Designing a nanobody against a ComF family protein

The target, a ComF family protein from Marinobacterium: MIKTKVNLRSLFNQPCFLCRSEPPNSSGLCEECHADLPWLISYCPCCAEPRSAEVPLDQPCGRCQTNPPRFDRVIAAFGYAFPLRQMIHGIKYQRRPALIGGLAATLAGLIEERCDPLPELILPVPMHPWHETLRGFNQAALLAEELGKRLGIPVNHRVLRKLHRTRHQANLDRSTRATNLRGSFRVHGELPDRIAIVDDILTTGATANELARCAKRAGAKEVDIWVLARTPSN

The starting nanobody: QVQLQESGGGLVQAGGSLRLSCAASGNTSSIDWPGWYRQAPGKEREFVAGIKSRSTYYADSVKGRFTISRDNAKNTVYLQMNSLKPEDTAVYYCAARTIAEDDLYWGQGTQVTVSS

This is the structural model for those sequences.
């Protein structure tokens, strides 16, 4: 009987995850594919909004100037573009959480360069339990664990909780105009002074903003947001 | 619930310096954005400087000349303005937000006039 099962570890570990033809480095990608990732080079120092290289790096974007967010800064490695978008999709929907390791290594390197001192605690953005059951994991939790291991920072999966909201609650939140997400999250107990909240993608920042508000009510003084990718503004 | 009082404005010759202060009182537990804004006649209010945790931010027009700082024990934020120019003439407002509030609180403003 000819063995039809290829050694998937050997095939997966030998070739670059993207091009599948070159040996990978520590990130799981070959040097060319790693260099071709959509690196975030010019961005708002507060919310990581991508911008042209002509804008000074230390100037906050107009949105952060007029309506400062509750989080203290965003660290993002990439813009949300090809091929990173496809990698994140593979993690979420094709049940390929092993892709997180290389991306986490890259983000951890940026964090070490930019954070001094490091945060005392890492908190993944909570996923609704129903979505976690269907997918079988929380990708933010996996990313947080990898970052915690690499940076030597404890991770807590229980402190931030996503709450169910009734239809009546959702209508009241819209009518108050405070935030569409007010009441969606709870912090159990008190937090140390410096924390990081981890997700895979930052889009509008609304979730990050509400979680940062909740964290500060619970005692945090500095709240970093750490993500793989930042969506460009439309 | 929070009251802000600016002080330190006045008339100064170009090249001179002023130090603005903003004292916060009332329910001041956990102010999470202290910042300075200014409004020149006929213009919209614009950002000048802000503090976010350990980071300071400056509008491009004041960078290198202005320094924002705070004294948490006094609930006071300062704006040290050096090398002042006539275009810095404006009413200067401090702004703050507590953790509980969505909107910025504003002071009454203090006039800064830079003569040539």
């Amino acid at each position: 009987m000819i063995k039809t099962k290829v050694n998937l570890r050997s095939l997966f570990n030998q070739p670059c995850f993207l091009c599948r033809s070159e040996p990978p480095n520590s990130s799981g990608l070959c040097e060319e594919c790693h260099a071709d990732l959509p690196w975030l080079i010019s961005y708002c120092p507060c919310c990581a909004e991508p911008r042209s290289a002509e804008v000074p790096l230390d100037q906050p974007c107009g949105r952060c100037q007029t309506n400062p967010p509750r989080f203290d800064r965003v660290i993002a490695a990439f813009g949300y573009a090809f091929p990173l978008r496809q990698m994140i999709h593979g993690i979420k929907y094709q049940r390929r959480p092993a892709l997180i390791g290389g991306l986490a290594a890259t983000l951890a390197g940026l964090i070490e360069e930019r954070c001094d001192p490091l945060p005392e605690l890492i908190l993944p953005v909570p996923m609704h339990p129903w979505h976690e059951t269907l997918r079988g994991f929380n990708q933010a939790a996996l990313l947080a664990e990898e970052l915690g291991k690499r940076l030597g920072i404890p991770v807590n999966h229980r402190v931030l909780r996503k709450l169910h909201r009734t239809r009546h609650q959702a209508n009241l939140d819209r009518s108050t105009r405070a935030t569409n997400l007010r009441g969606s999250f709870r912090v159990h107990g008190e937090l140390p002074d410096r924390i990081a909240i981890v997700d895979d993608i930052l889009t509008t920042g609304a979730t990050a903003n509400e979680l940062a508000r909740c964290a500060k009510r619970a005692g945090a003084k500095e709240v970093d947001i750490w993500v793989l990718a930042r969506t460009p503004s439309n | 619930q929070v009251q802000l009082q600016e002080s330190g404005g006045g008339l100064v010759q170009a090249g001179g310096s002023l130090r603005l202060s903003c004292a916060a009182s009332g329910n001041t537990s956990s102010i999470d954005w202290p910042g300075w804004y200014r409004q020149a006649p006929g213009k919209e209010r614009e950002f000048v400087a802000g503090i976010k945790s350990r980071s300071t931010y400056y509008a491009d027009s004041v960078k290198g000349r202005f320094t924002i700082s705070r004294d948490n024990a006094k609930n006071t934020v300062y704006l040290q303005m050096n090398s002042l120019k006539p275009e810095d003439t404006a009413v200067y407002y401090c702004a703050a937000r507590t953790i509980a509030e969505d909107d910025l609180y504003w002071g009454q403003g203090t006039q800064v006039t830079v003569s040539s």

The site centers on a proline-rich target loop, P68 to D72, flanked by P45, P60 and a basic helix carrying K216 and R217. The nanobody meets it with all three CDRs and part of its framework. Residues are numbered sequentially along each chain, not by an antibody scheme.

All structures and outcomes here are computed predictions, untested by experiment. Each round mutates the nanobody's best version so far, the template, and is compared with it.

1. What do Y57S in CDR2 and D102E in CDR3 do together? They are predicted to diminish binding, so the template stays. Y57 lies against target P45 and P60, whereas serine only grazes the surface. Glutamate fails to keep D102's salt bridges to target R70 and R182. Either loss could be responsible.

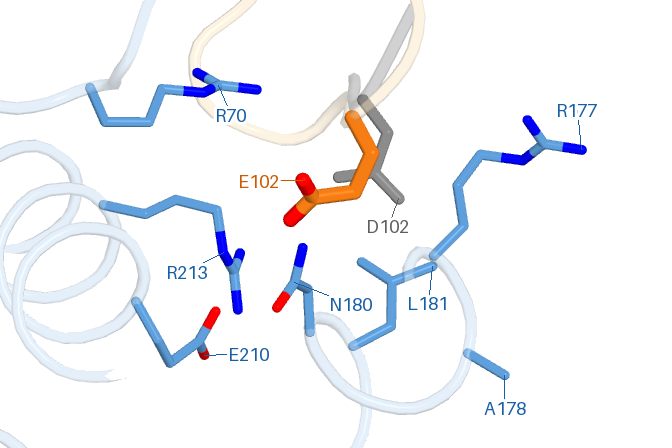
D102E near target R70 and R177, with the old side chain gray, the new one orange and target residues blue. Here and below, any dashes link polar atoms that lie close in one sampled model; some don't hold up in repeat predictions, and the text doesn't count them.

2. How does D32F in CDR1 fare? It is strongly disfavored by the calculation and is dropped. Phenylalanine cannot form the aspartate's salt bridge to target R70, a plausible cost, though the model finds no reliable pose to inspect.

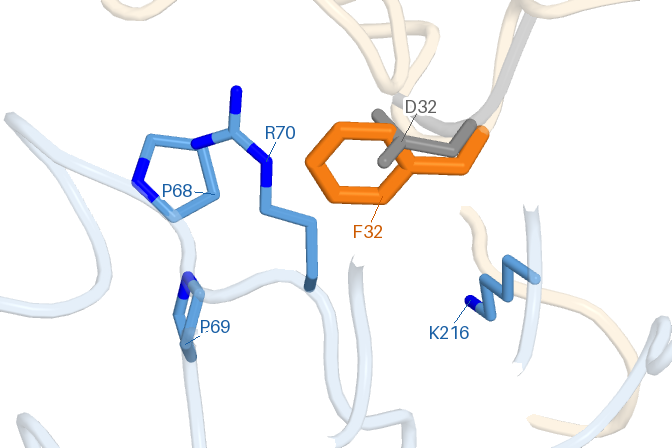
D32F with target P68, P69, R70 and K216.

3. What if D32F comes with K52Q and S53T in CDR2 and A100D in CDR3? This set is expected to enhance affinity and becomes the template. D100 forms salt bridges with target R213 and R217, where alanine made little contact. Q52 removes a positive charge near target K216 and hydrogen-bonds to the F71 and D72 backbone. T53 bonds to the target's K221 backbone instead of E222, while F32 only brushes K216. Better charge matching may explain the gain, but no single mutation can be credited.

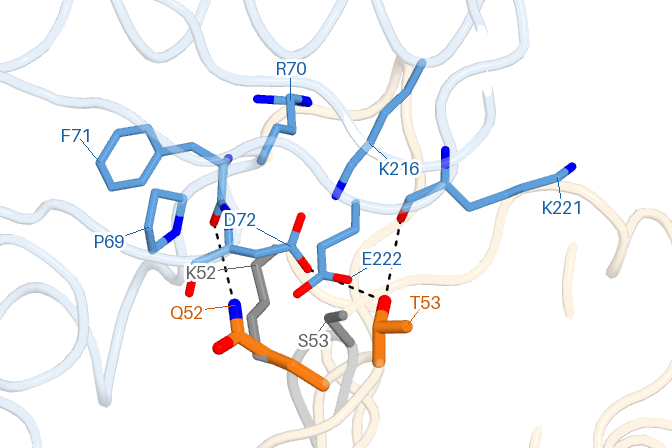
K52Q and S53T with target P69 to D72, K216, K221 and E222.

4. What follows from S55N in CDR2 and L104F in CDR3? The pair is predicted to boost binding, and both are kept. F104 extends leucine's contact with target P68 to T66, while N55 lightly touches target D72, where serine had no steady partner. Q52 also gains bonds to the target's P69 and R70 backbone, though W33 loses some contacts. The broader ring may help, but its share is not isolated.

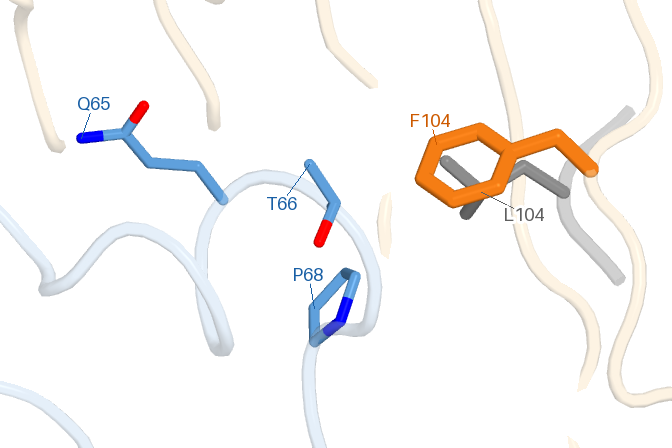
L104F with target Q65, T66 and P68.

5. How do W33Y in CDR1 and R97Y in CDR3 compare? By the model, this variant is much less likely to bind, and it is discarded. In the template both positions rest on target P68, and R97 hydrogen-bonds to N67 and the P68 backbone. Tyrosines may not reproduce that fit, but no dependable pose emerges.

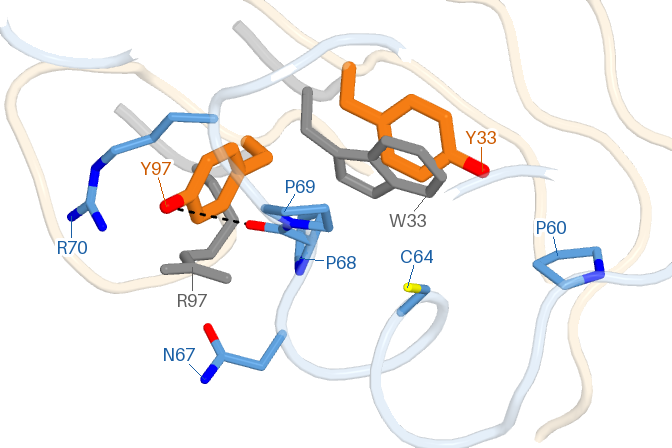
R97Y and W33Y with target N67 to R70.

6. What does F32L do? It is expected to reduce affinity, so F32 stays. In this template the ring covers target P68, P69 and R70, while leucine reaches only R70. A flat aromatic face probably suits the prolines better.

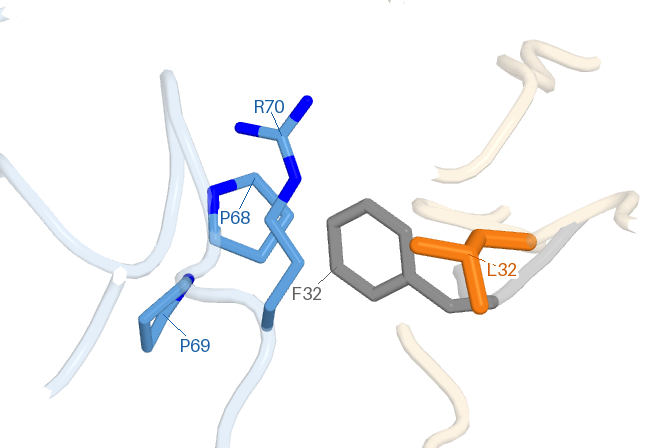
F32L with target P68, P69 and R70.

7. What about F32P with T53F? The calculation heavily disfavors them, and neither is kept. Proline removes the aromatic cover over target P68 to R70, and phenylalanine lacks the hydroxyl that lets T53 bond to target D72. Without a trustworthy pose, the cause remains open.

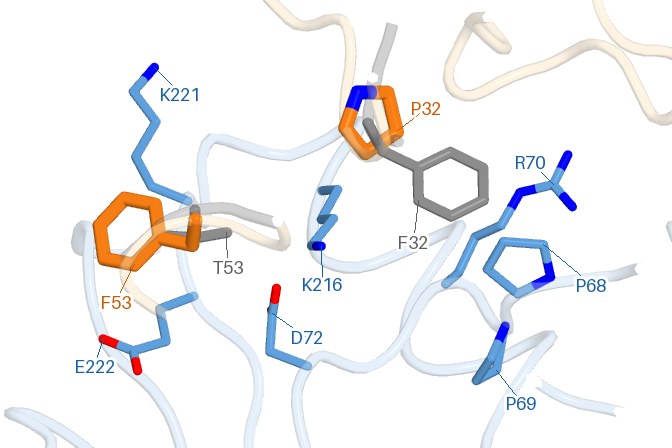
T53F and F32P with target P68 to R70, D72, K221 and E222.

8. How do F32V, W33Y, Q52L and T53S act together? They are predicted to diminish binding sharply, leaving the template unchanged. Two rings that sit on target P68 are replaced, and leucine has no amide to reproduce Q52's bonds to the target's P69 to F71 backbone. The model cannot place this variant with confidence, so these are only possible causes.

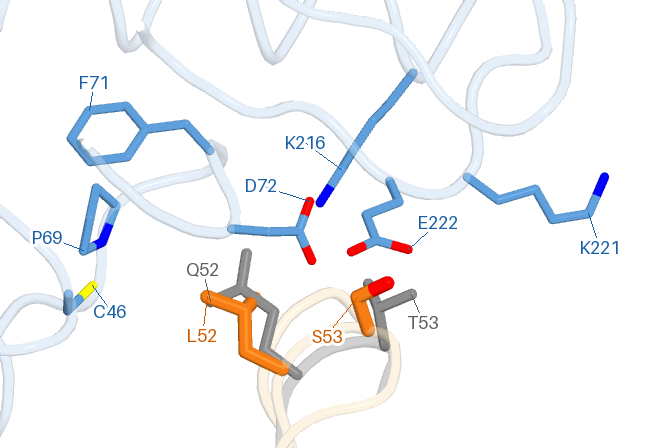
Q52L and T53S, laid onto the earlier design's pose, with target P69, F71, D72, K221 and E222.

9. What is the effect of Y57F? Affinity is expected to fall, and tyrosine stays. The ring still lies on target P45 and P60 and adds C46, but the hydrogen bond to the D72 backbone disappears, as does Q52's bond to target R70. The hydroxyl therefore seems to matter alongside the ring.

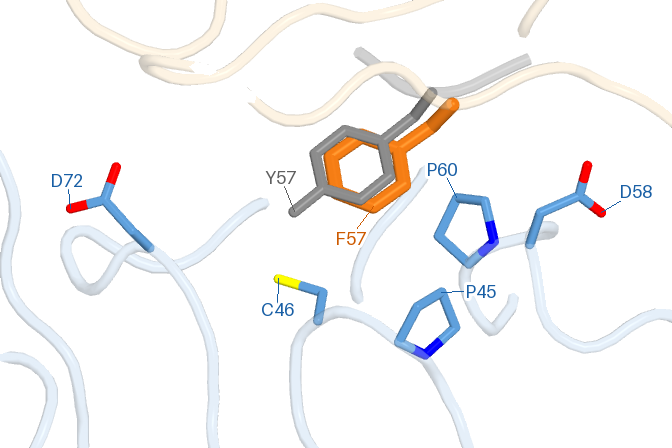
Y57F with target P45, C46, P60 and D72.

10. Where does P34T in CDR1 lead? It is favored by the calculation and joins the template. Neither residue makes steady contact with the target, although N55 gains a hydrogen bond to the target's D72 backbone. Replacing a rigid proline may let the loops settle differently, but direct contacts do not explain the result.

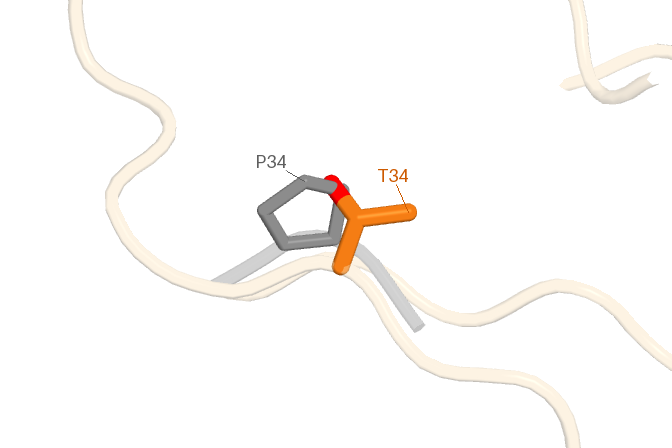
P34T, with no target residue close enough to be drawn.

11. What happens with Y57I and Y58R in CDR2? A large drop in affinity is predicted, so both are set aside. Isoleucine keeps target C46 and P60 but loses P45 and the D72 backbone bond, and R97 no longer rests on target P68. Position 58 only skims the target with either residue. This fits a need for Y57, though Y58R may contribute.

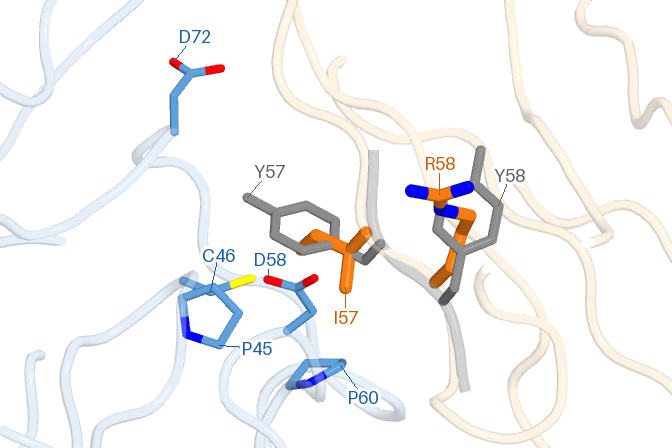
Y57I and Y58R with target P45, C46, D58, P60 and D72.

12. What does Q52N change? Predicted binding is about the same, and Q52 stays. The shorter amide bonds to the target's D72 backbone instead of P69, R70 and F71. T53 and R54 gain contacts while F32 and R97 lose some, which may even out.

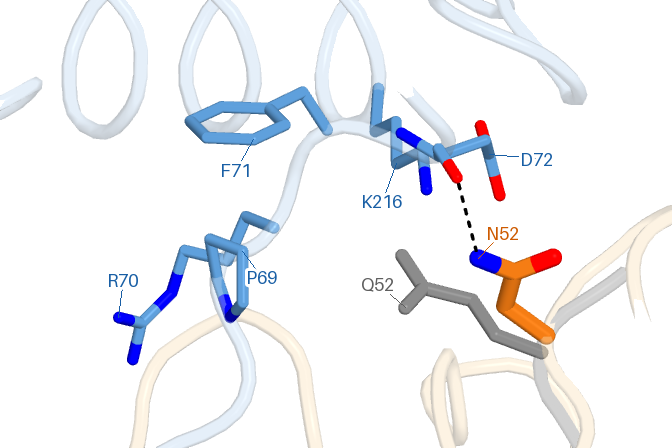
Q52N with target P69 to D72.

13. How does the set T34P, T53S, D100V and F104L fare? It is far less likely to bind, by the model, and is not kept. Valine gives up D100's salt bridges to target R213 and R217, leucine loses P68, and serine loses the K221 backbone bond. Proline again makes no steady contact. Losing the charge pairs is a plausible cause, but the mutations cannot be separated.

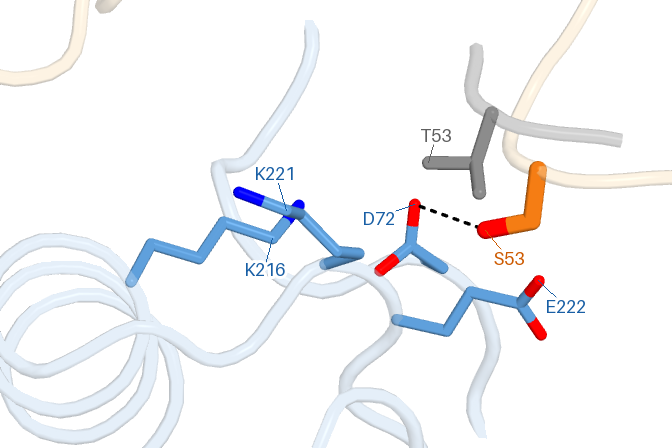
T53S with target D72, K216, K221 and E222.

14. What does T53Y bring? The calculation shows no clear preference, so T53 remains. Tyrosine trades hydrogen bonds to target D72 and the K221 backbone for packing against K221 and E222. There is evidently room for a ring, so bulk here is unlikely to explain round 7.

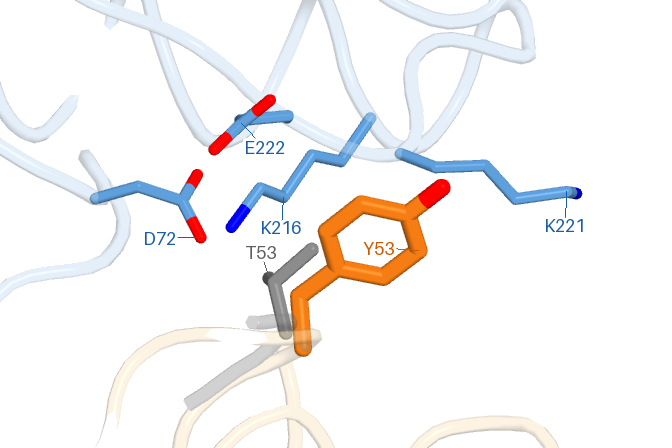
T53Y with target D72, K221 and E222.

15. What comes of F32D, W33Y, Q52K and T53S? They are expected to reduce affinity greatly and are dropped. D32 regains its salt bridge to target R70 but leaves the prolines uncovered, while Y33 still meets P68. K52 keeps bonds to the target's P69 and F71 backbone but not R70, and S53 bonds to K216 instead of D72. F47 and Y57 also lose proline contacts, so weaker packing may outweigh the restored charge pair.

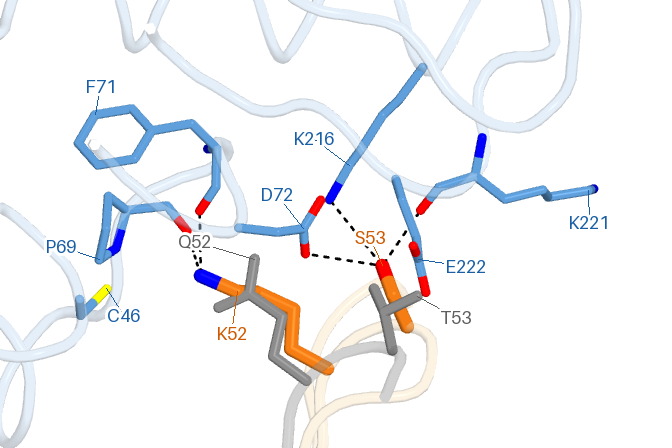
Q52K and T53S with target P69, F71, D72, K216 and K221.

16. What does F32Y do? It is predicted to leave binding essentially unchanged, and F32 stays. Tyrosine covers the same target P68, P69 and R70 and adds a hydrogen bond to the P68 backbone. The ring appears to be what counts.

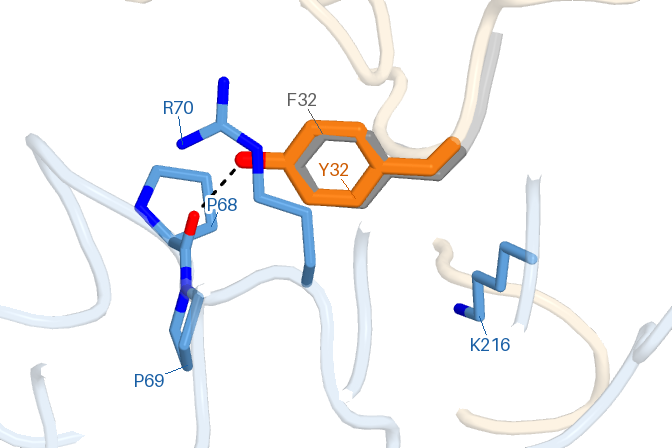
F32Y with target P68, P69 and R70.

The best design is the template from round 10, carrying D32F, P34T, K52Q, S53T, S55N, A100D and L104F. Its modelled interface is confident, and it is predicted to bind far better than the start.

Its sequence: QVQLQESGGGLVQAGGSLRLSCAASGNTSSIFWTGWYRQAPGKEREFVAGIQTRNTYYADSVKGRFTISRDNAKNTVYLQMNSLKPEDTAVYYCAARTIDEDDFYWGQGTQVTVSS

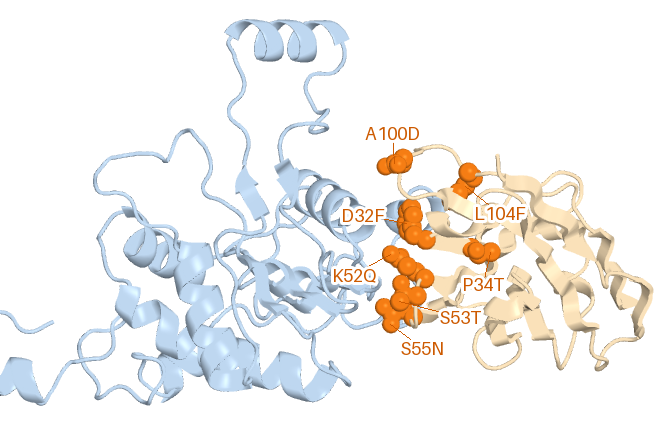
The final complex, target pale blue and nanobody pale orange, with side chains that differ from the start as orange spheres.

Against this target, the predictions favor aromatic rings over the prolines: F32, W33 and F104 around target P68, and Y57, with its hydroxyl, on P45 and P60. Position 32 accepts phenylalanine or tyrosine, but context matters, since D32F alone is strongly disfavored in the starting nanobody.

The favored designs also offer an amide, glutamine or asparagine, at 52 to the target's P69 to D72 backbone, keep R97 against N67 and P68, and place aspartates at 100 and 102 opposite target R213, R217 and R70. Threonine is preferred to proline at 34, while 53 takes threonine or tyrosine. The predictions argue against leucine at 32 and against replacing Y57. Changing W33, R97, D100 or D102 also looks risky, though each was replaced only alongside other mutations.